Substitutions in a minibinder for an SRPBCC domain-containing protein

The target is an SRPBCC domain-containing protein from Mucilaginibacter.

Target sequence: MESLTFNIDINASPQKVWDVLFTDANYPKWTTVFCEGSHAVTDWKEGSKALFLDHKSSGMVGLIDKVIPNEFLAIKGIGEIVKGVENYDSSGAKVCRGSLEEYTLKNNNGKTLLTIQLSGGNFPKDIIEFFKDVWPKALDIVKTIAEAE

Starting binder sequence: MKEELEELKKRILALLKKIKKSDDNKISEEDLKELKEYQRMLYALGGDKDKVDDLIEDIIEFAKNKNESNSENKFYSIIFRLLYLIAVIKNQ

Computed backbone of the complex, before any changes:
């Protein structure tokens, strides 16, 4: 897919925003706009596999491709998981395989400019339009959670 | 085949939007019959049984629980899963 970029200014430190994005306690809260029961099974460490799951244990298999704590995290799509069964060469896996989801947290005088960049994969146009509609909603939730403390 | 699948996608989206606009937490006999026909059509067009069944079940559950605080998120989740399922069928 062509690159999609989303930006949001958050009145909280990069460390606080990072903890909202990439912890088991908070990840489901802001990602639920994408899918019901959204959660991740991963240690969030560079090189680790990640399962991004819905309420039926289905979703995407990803690789945590790069991590610079409080600054940058990249997730590469590598497959799909359907009711707990991972697939890397199925038709569903091929839609998301090769996708790249990049999170950049830039310190701005103790506050955060959060940038999300989506690229790669084989997503059709209507899914790309869905991302354009929903990512801003997810980022508003991240902002709300991060600023509440 | 692609045209048939695109039309089916549009019909499912239209029915889902109709269900969302309804004021009650029930699915009518007519809408349920229509959903079951769409389920059968998705099978015939090559949809994975488990993925199709999960989608249809979630639409029914959404119809029964529209007053829940998370109902809007469930609506978007169902739309995404429909779009993804259609994409998968097109690539088979």
């Amino acid at each position: 897919m062509e690159s999609l970029t989303f930006n949001i200014d958050i009145n909280a430190s990069p460390q606080k925003v990072w903890d909202v994005l990439f912890t088991d306690a908070n990840y489901p809260k802001w990602t639920t706009v994408f899918c019901e029961g959204s959660h991740a099974v991963t240690d969030w460490k560079e090189g680790s596999k990640a399962l991004f799951l819905d309420h039926k244990s289905s979703g995407m298999v990803g690789l945590i491709d790069k991590v610079i704590p409080n600054e940058f995290l990249a997730i590469k799509g590598i497959g799909e998981i359907v009711k707990g069964v991972e697939n890397y060469d199925s038709s569903g896996a091929k839609v998301c395989r090769g996708s790249l989801e990049e999170y950049t947290l830039k310190n701005n005088n103790g506050k955060t400019l959060l940038t999300i960049q989506l690229s790669g994969g084989n997503f059709p146009k209507d899914i790309i339009e869905f991302f354009k509609d929903v990512w801003p909603k997810a980022l508003d939730i991240v902002k709300t959670i991060a600023e509440a403390e | 085949m692609k045209e048939e699948l695109e039309e089916l996608k549009k019909r499912i989206l239209a029915l889902l939007k109709k269900i969302k606009k309804s004021d009650d937490n029930k699915i009518s006999e007519e809408d349920l019959k229509e959903l079951k026909e769409y389920q059968r059509m998705l099978y015939a067009l090559g949809g994975d049984k488990d993925k199709v069944d999960d989608l249809i079940e979630d639409i029914i559950e959404f119809a029964k629980n529209k007053n829940e605080s998370n109902s809007e998120n469930k609506f978007y989740s169902i739309i995404f899963r429909l779009l993804y399922l259609i994409a998968v069928i097109k690539n088979q």

Nothing here is measured; every structure and outcome is a computed prediction.

Do the binder substitutions p.Glu68Ser and p.Asn91Ala make the starting design stick better to the target?

Prediction: No, binding stays roughly where it was, and the starting design remains the current lead. Binder loop position 68 has no stable target contact with either residue. On helix 4, Asn91 only grazes target Ser91 and Val95, and alanine grazes Ser91 alone, so little seems to be at stake.

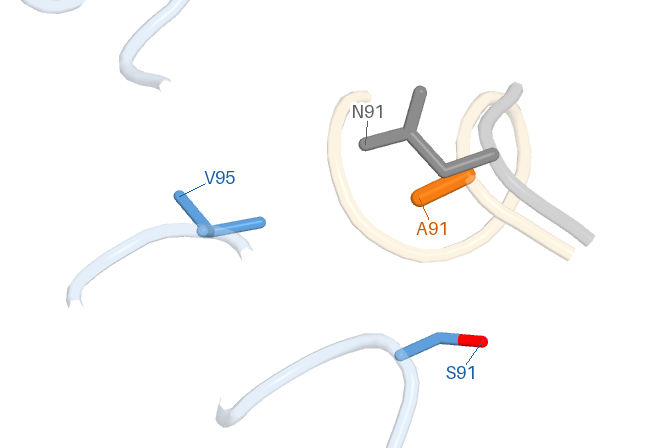
The p.Asn91Ala site beside target Ser91 and Val95, with the old side chain gray, the new one orange and target residues blue. The close-ups each come from a single predicted structure, whose polar contacts are dashed; the discussion ignores those that don't recur across predictions.

True or false: p.Phe80Trp with p.Tyr84Trp would cost the current lead some binding.

Prediction: True, binding is lost. On helix 4, Trp80 keeps phenylalanine's packing against target Phe130 and Phe131 and adds Ile127. Trp84 reaches target Cys96 and Phe123 but gives up tyrosine's Ile127 contact and its hydrogen bond to the Gly92 backbone. Two bulky rings may crowd this hydrophobic patch, and polar contacts elsewhere also disappear.

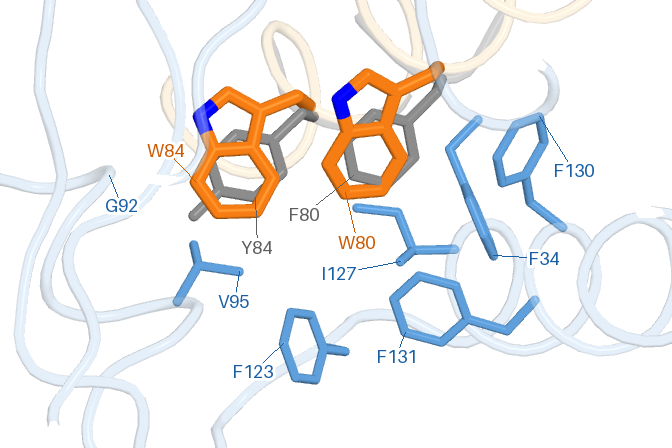
p.Phe80Trp and p.Tyr84Trp among target Gly92, Val95, Phe123, Ile127, Phe130 and Phe131.

Do p.Tyr84Ile and p.Val88His compromise binding relative to the current lead?

Prediction: Yes, severely. Binder Tyr84 spans target Gly92, Val95 and Ile127, whereas isoleucine reaches only Ile127. One turn along, Val88 rests on target Ser91; histidine instead packs against Gly92 and Val95 and hydrogen-bonds to Ser91 and Gly92. These additions apparently cannot replace the ring at 84, though histidine may itself fit poorly.

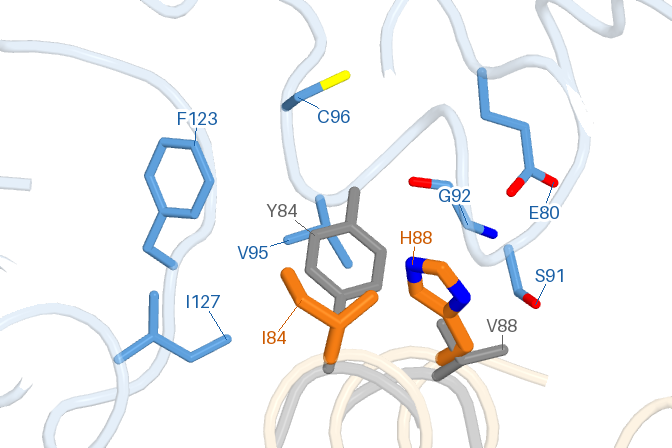
p.Tyr84Ile and p.Val88His near target Ser91, Gly92, Val95 and Ile127.

Is there any binding benefit from p.Tyr84Leu with p.Ala87Met?

Prediction: None; the pair is a liability. Binder Leu84 loses tyrosine's hydrogen bond and packing, merely brushing target Ile127. Met87 extends alanine's contact with target Pro124 to Val95 and Ile127. A hydrophobic neighbor covering some of the same surface seems a poor replacement for an aromatic ring at 84.

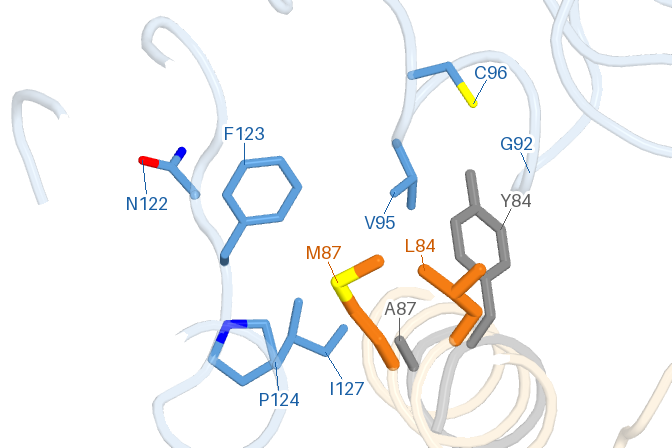
p.Tyr84Leu and p.Ala87Met beside target Gly92, Val95, Pro124 and Ile127.

I only have budget for variants that improve binding. Does the combination of p.Tyr76Ile, p.Arg81Lys and p.Tyr84Phe qualify?

Prediction: It qualifies; binding goes up, and this design becomes the current lead. All three sit on binder helix 4. Ile76 keeps tyrosine's contact with target Phe130 but drops Lys137. Lys81 forms a salt bridge with target Asp54, which arginine only skims, although it also nears the like-charged Lys56. Phe84 retains packing on target Gly92, Val95 and Ile127 without the hydrogen bond, suggesting that the ring matters more than the hydroxyl. The credit cannot be divided among the three.

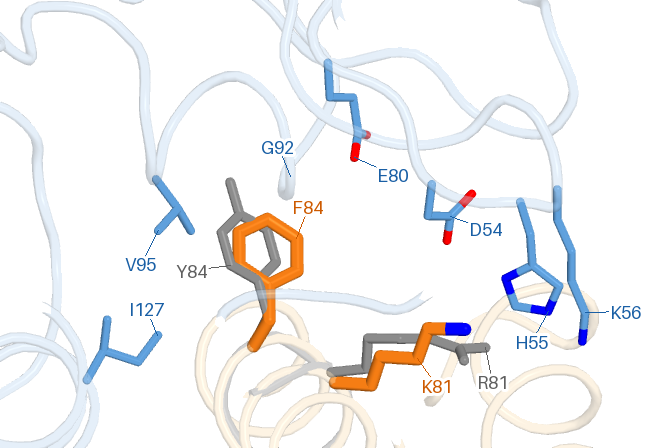
p.Arg81Lys and p.Tyr84Phe with target Asp54, Lys56, Gly92, Val95 and Ile127.

I'm worried that p.Asp54Glu, p.Asn91His and p.Gln92Ile together might wreck binding. Should I be?

Prediction: Yes, binding is expected to worsen sharply. On binder helix 3, Glu54 loses aspartate's salt bridge to target Lys56 while staying near the target's own negatively charged Asp54. Binder Asp50 also loses its bridge to target Lys83. Binder positions 91 and 92 have only glancing contacts at most, before or after. Disturbed charge pairing may contribute, but the contacts do not fully explain so large a drop.

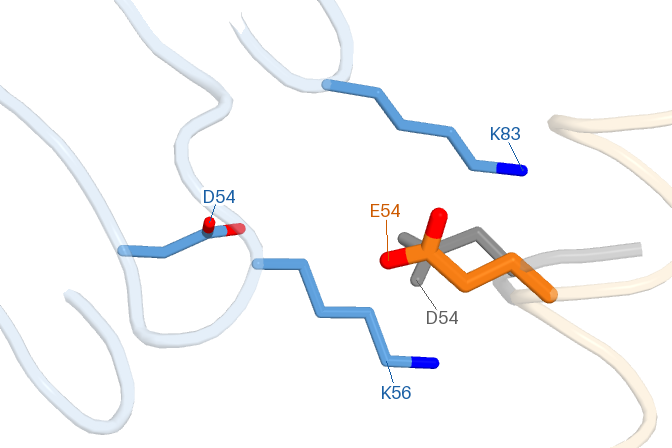
p.Asp54Glu facing target Asp54, Lys56 and Lys83.

Do p.Asn70Thr and p.Phe80Met make the binder stick better to the target?

Prediction: No, they make binding much worse. Binder loop position 70 loses only a faint contact with target Glu36. Met80 still packs on target Phe130 and Phe131, exchanging Ile127 for Phe34, while binder Phe84 trades target Gly92 for Phe123. These modest shifts leave the size of the loss unexplained.

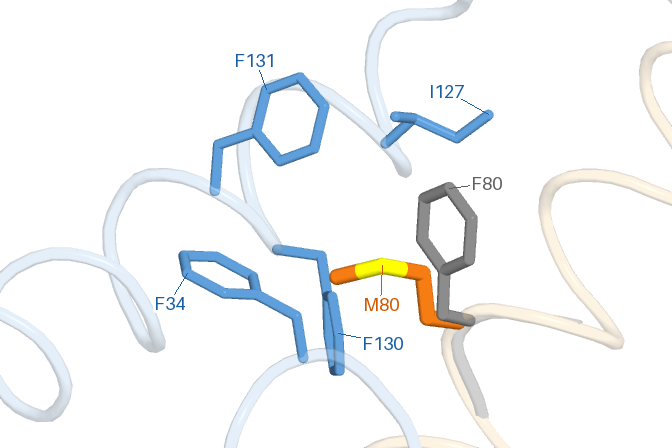
p.Phe80Met among target Phe34, Ile127, Phe130 and Phe131.

True or false: p.Asp50Asn, p.Glu57Asp and p.Ser77Met together would cost some binding.

Prediction: True, binding falls. On binder helix 3, neutral Asn50 loses the salt bridge to target Lys83, and the shorter Asp57 loses the one to Lys56. On helix 4, Ser77 sits against target Cys35, and methionine spreads onto Glu36 and His55 as well. Either the missing bridges or extra bulk against this target loop could be responsible.

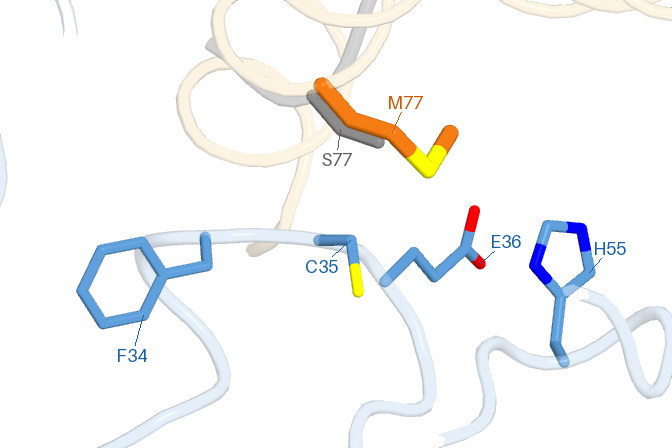
p.Ser77Met beside target Phe34, Cys35, Glu36 and His55.

Do p.Val88Ser and p.Asn91Ala compromise binding relative to the current lead?

Prediction: No, they improve it, and both are carried forward in the current lead. Where binder Val88 packs on target Ser91, serine hydrogen-bonds to it through its own backbone. Binder Ala91 now packs against that same residue, and Ala87 gains target Val95. Smaller side chains plausibly let the end of helix 4 settle closer. The earlier neutral design containing p.Asn91Ala points toward position 88 or the combination.

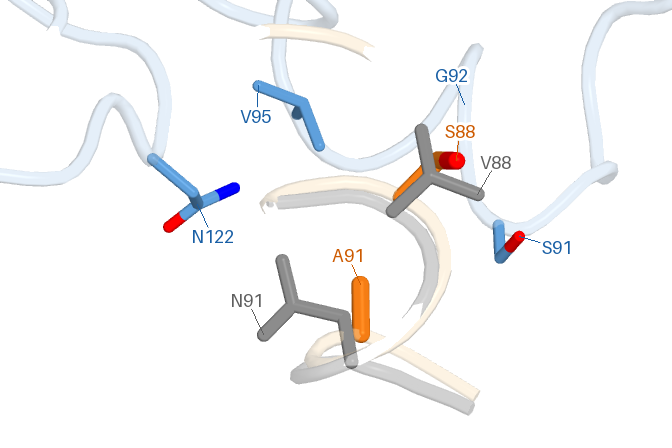
p.Val88Ser and p.Asn91Ala near target Ser91, Gly92 and Val95.

Is there any binding benefit from p.Glu57Phe with p.Lys74Leu?

Prediction: No benefit, no harm, and the current lead stands. Binder Phe57 replaces a salt bridge to target Lys56 with packing. Leu74 loses lysine's bridge to target Glu36 and hardly meets it, while binder Asn70 gains a hydrogen bond there. These bridges appear replaceable.

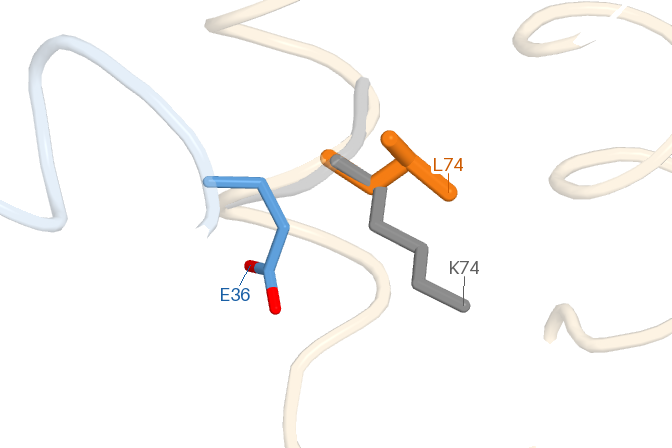
p.Lys74Leu beside target Glu36.

On a budget that covers only improved binders, does the combination of p.Ile76Tyr, p.Phe84Trp and p.Ala87Ile qualify?

Prediction: It doesn't; binding goes down steeply. Binder Tyr76 adds target Val134 and Lys137 to its Phe130 contact. Trp84 adds target Phe123 and a hydrogen bond to Glu80, and Ile87 adds Ile127. Yet binder Phe80 loses target Phe131, and binder Asp58 loses its bridge to Lys56. Three enlargements on one helix may prevent it from seating well, despite their extra contacts.

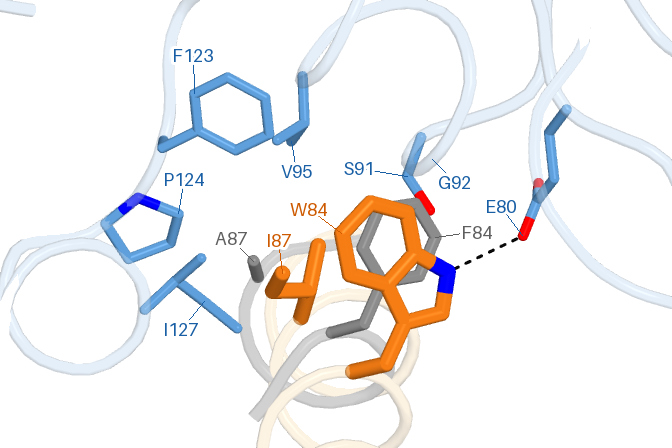
p.Phe84Trp and p.Ala87Ile with target Glu80, Val95, Phe123, Pro124 and Ile127.

Should I worry that p.Asp50Ser with p.Ile76Leu might wreck binding?

Prediction: No, the pair seems to leave binding alone, and the current lead is unchanged. Binder Ser50 gives up the salt bridge to target Lys83, while Leu76 keeps target Phe130 and adds Val134. Unless these effects cancel, that bridge is dispensable. With the bridge at 57 also replaceable, Met77 becomes a likelier cause of the earlier loss.

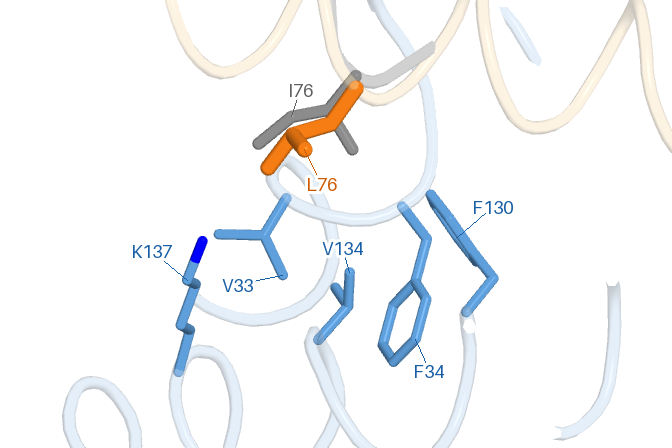
p.Ile76Leu near target Phe130, Val134 and Lys137.

Do p.Asn73His and p.Ser88Ala make the binder stick better?

Prediction: No, binding stays about the same, and neither is kept. Binder His73 packs on target Val33, which asparagine only brushes. Ala88 preserves the hydrogen bond to target Ser91, as befits a bond made by the backbone. Small size, more than a hydroxyl, seems to be what suits position 88.

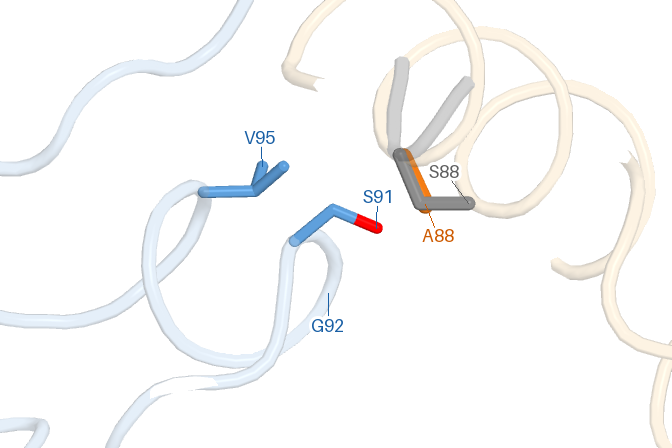
p.Ser88Ala beside target Ser91, Gly92 and Val95.

True or false: p.Leu83Phe with p.Phe84Val would cost some binding.

Prediction: True, and the loss is large. Binder Phe83 keeps leucine's contacts with target Asp126 and Ile127 but loses Phe130, as does binder Ile79. Val84 gives up target Gly92 and Val95 and only skims Ile127. Moving the ring one position along apparently leaves its former site underfilled.

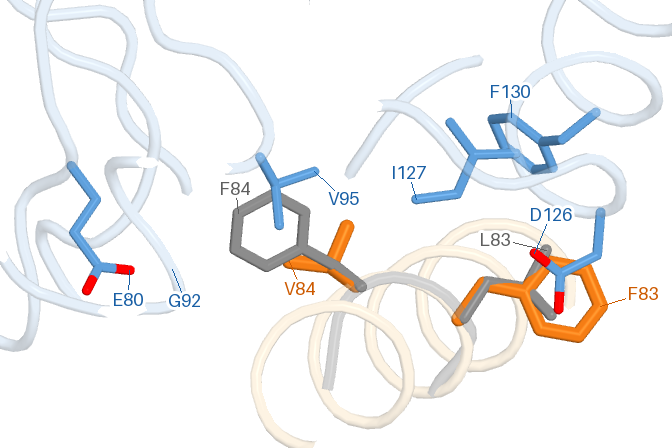
p.Leu83Phe and p.Phe84Val with target Gly92, Val95, Asp126, Ile127 and Phe130.

Do p.Met1Ser and p.Phe80Gly compromise binding relative to the current lead?

Prediction: No, they are an improvement, and this design becomes the current lead. Binder position 1 makes no lasting target contact either way. Gly80 gives up phenylalanine's packing on target Phe130 and Phe131, keeping just a light touch on Phe130. Binder Phe84, however, leaves target Gly92 and gains Phe123, Ile127 and Phe131. Removing one ring probably lets the other settle into the hydrophobic patch, although p.Phe80Gly is not tested alone.

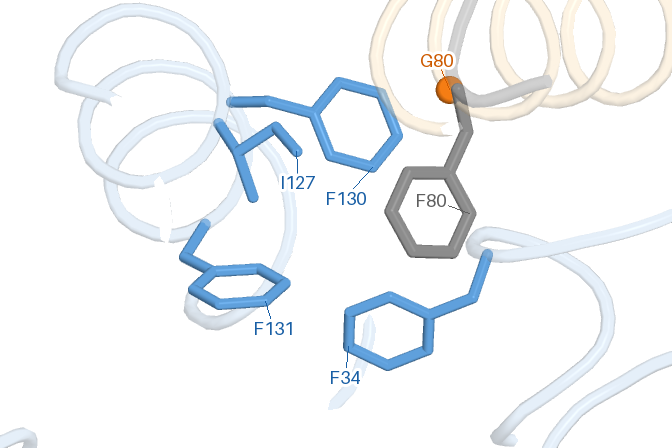
p.Phe80Gly beside target Phe34, Ile127, Phe130 and Phe131.

This last design is the best overall, with a confidently modelled interface and predicted binding far better than the start. It carries p.Met1Ser, p.Tyr76Ile, p.Phe80Gly, p.Arg81Lys, p.Tyr84Phe, p.Val88Ser and p.Asn91Ala.

Final binder sequence: SKEELEELKKRILALLKKIKKSDDNKISEEDLKELKEYQRMLYALGGDKDKVDDLIEDIIEFAKNKNESNSENKFISIIGKLLFLIASIKAQ

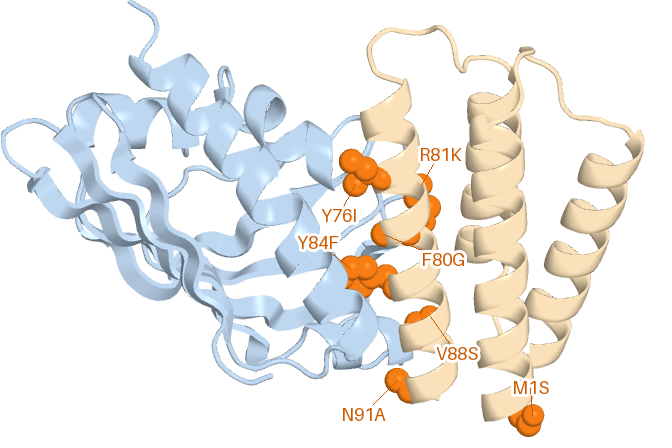
The whole final complex, with the target pale blue, the binder pale orange and side chains that differ from the start as orange spheres.

The predictions favor an interface carried by binder helix 4, with phenylalanine at 84 against target Val95, Phe123, Ile127 and Phe131, and glycine at 80 apparently making room. Aliphatic residues at binder positions 76, 79 and 83 cover target Phe130. Small residues are favored at 77, 87, 88 and 91, with serine or alanine serving at 88.

Around this core, the favored design pairs binder Asp54 and Asp58 with target Lys56, and binder Lys81 with target Asp54. Binder Lys9 and Lys51 bridge to target Asp126 and Glu80, but are never varied. The bridges from binder positions 50, 57 and 74 look less important.

The predictions disfavor designs with tryptophan or an aliphatic residue at binder position 84, tryptophan or methionine at 80, glutamate at 54, or added bulk at 77, 83, 87 or 88. Each of these appears only alongside other substitutions, so the repeated pattern at 84 is the firmest guide.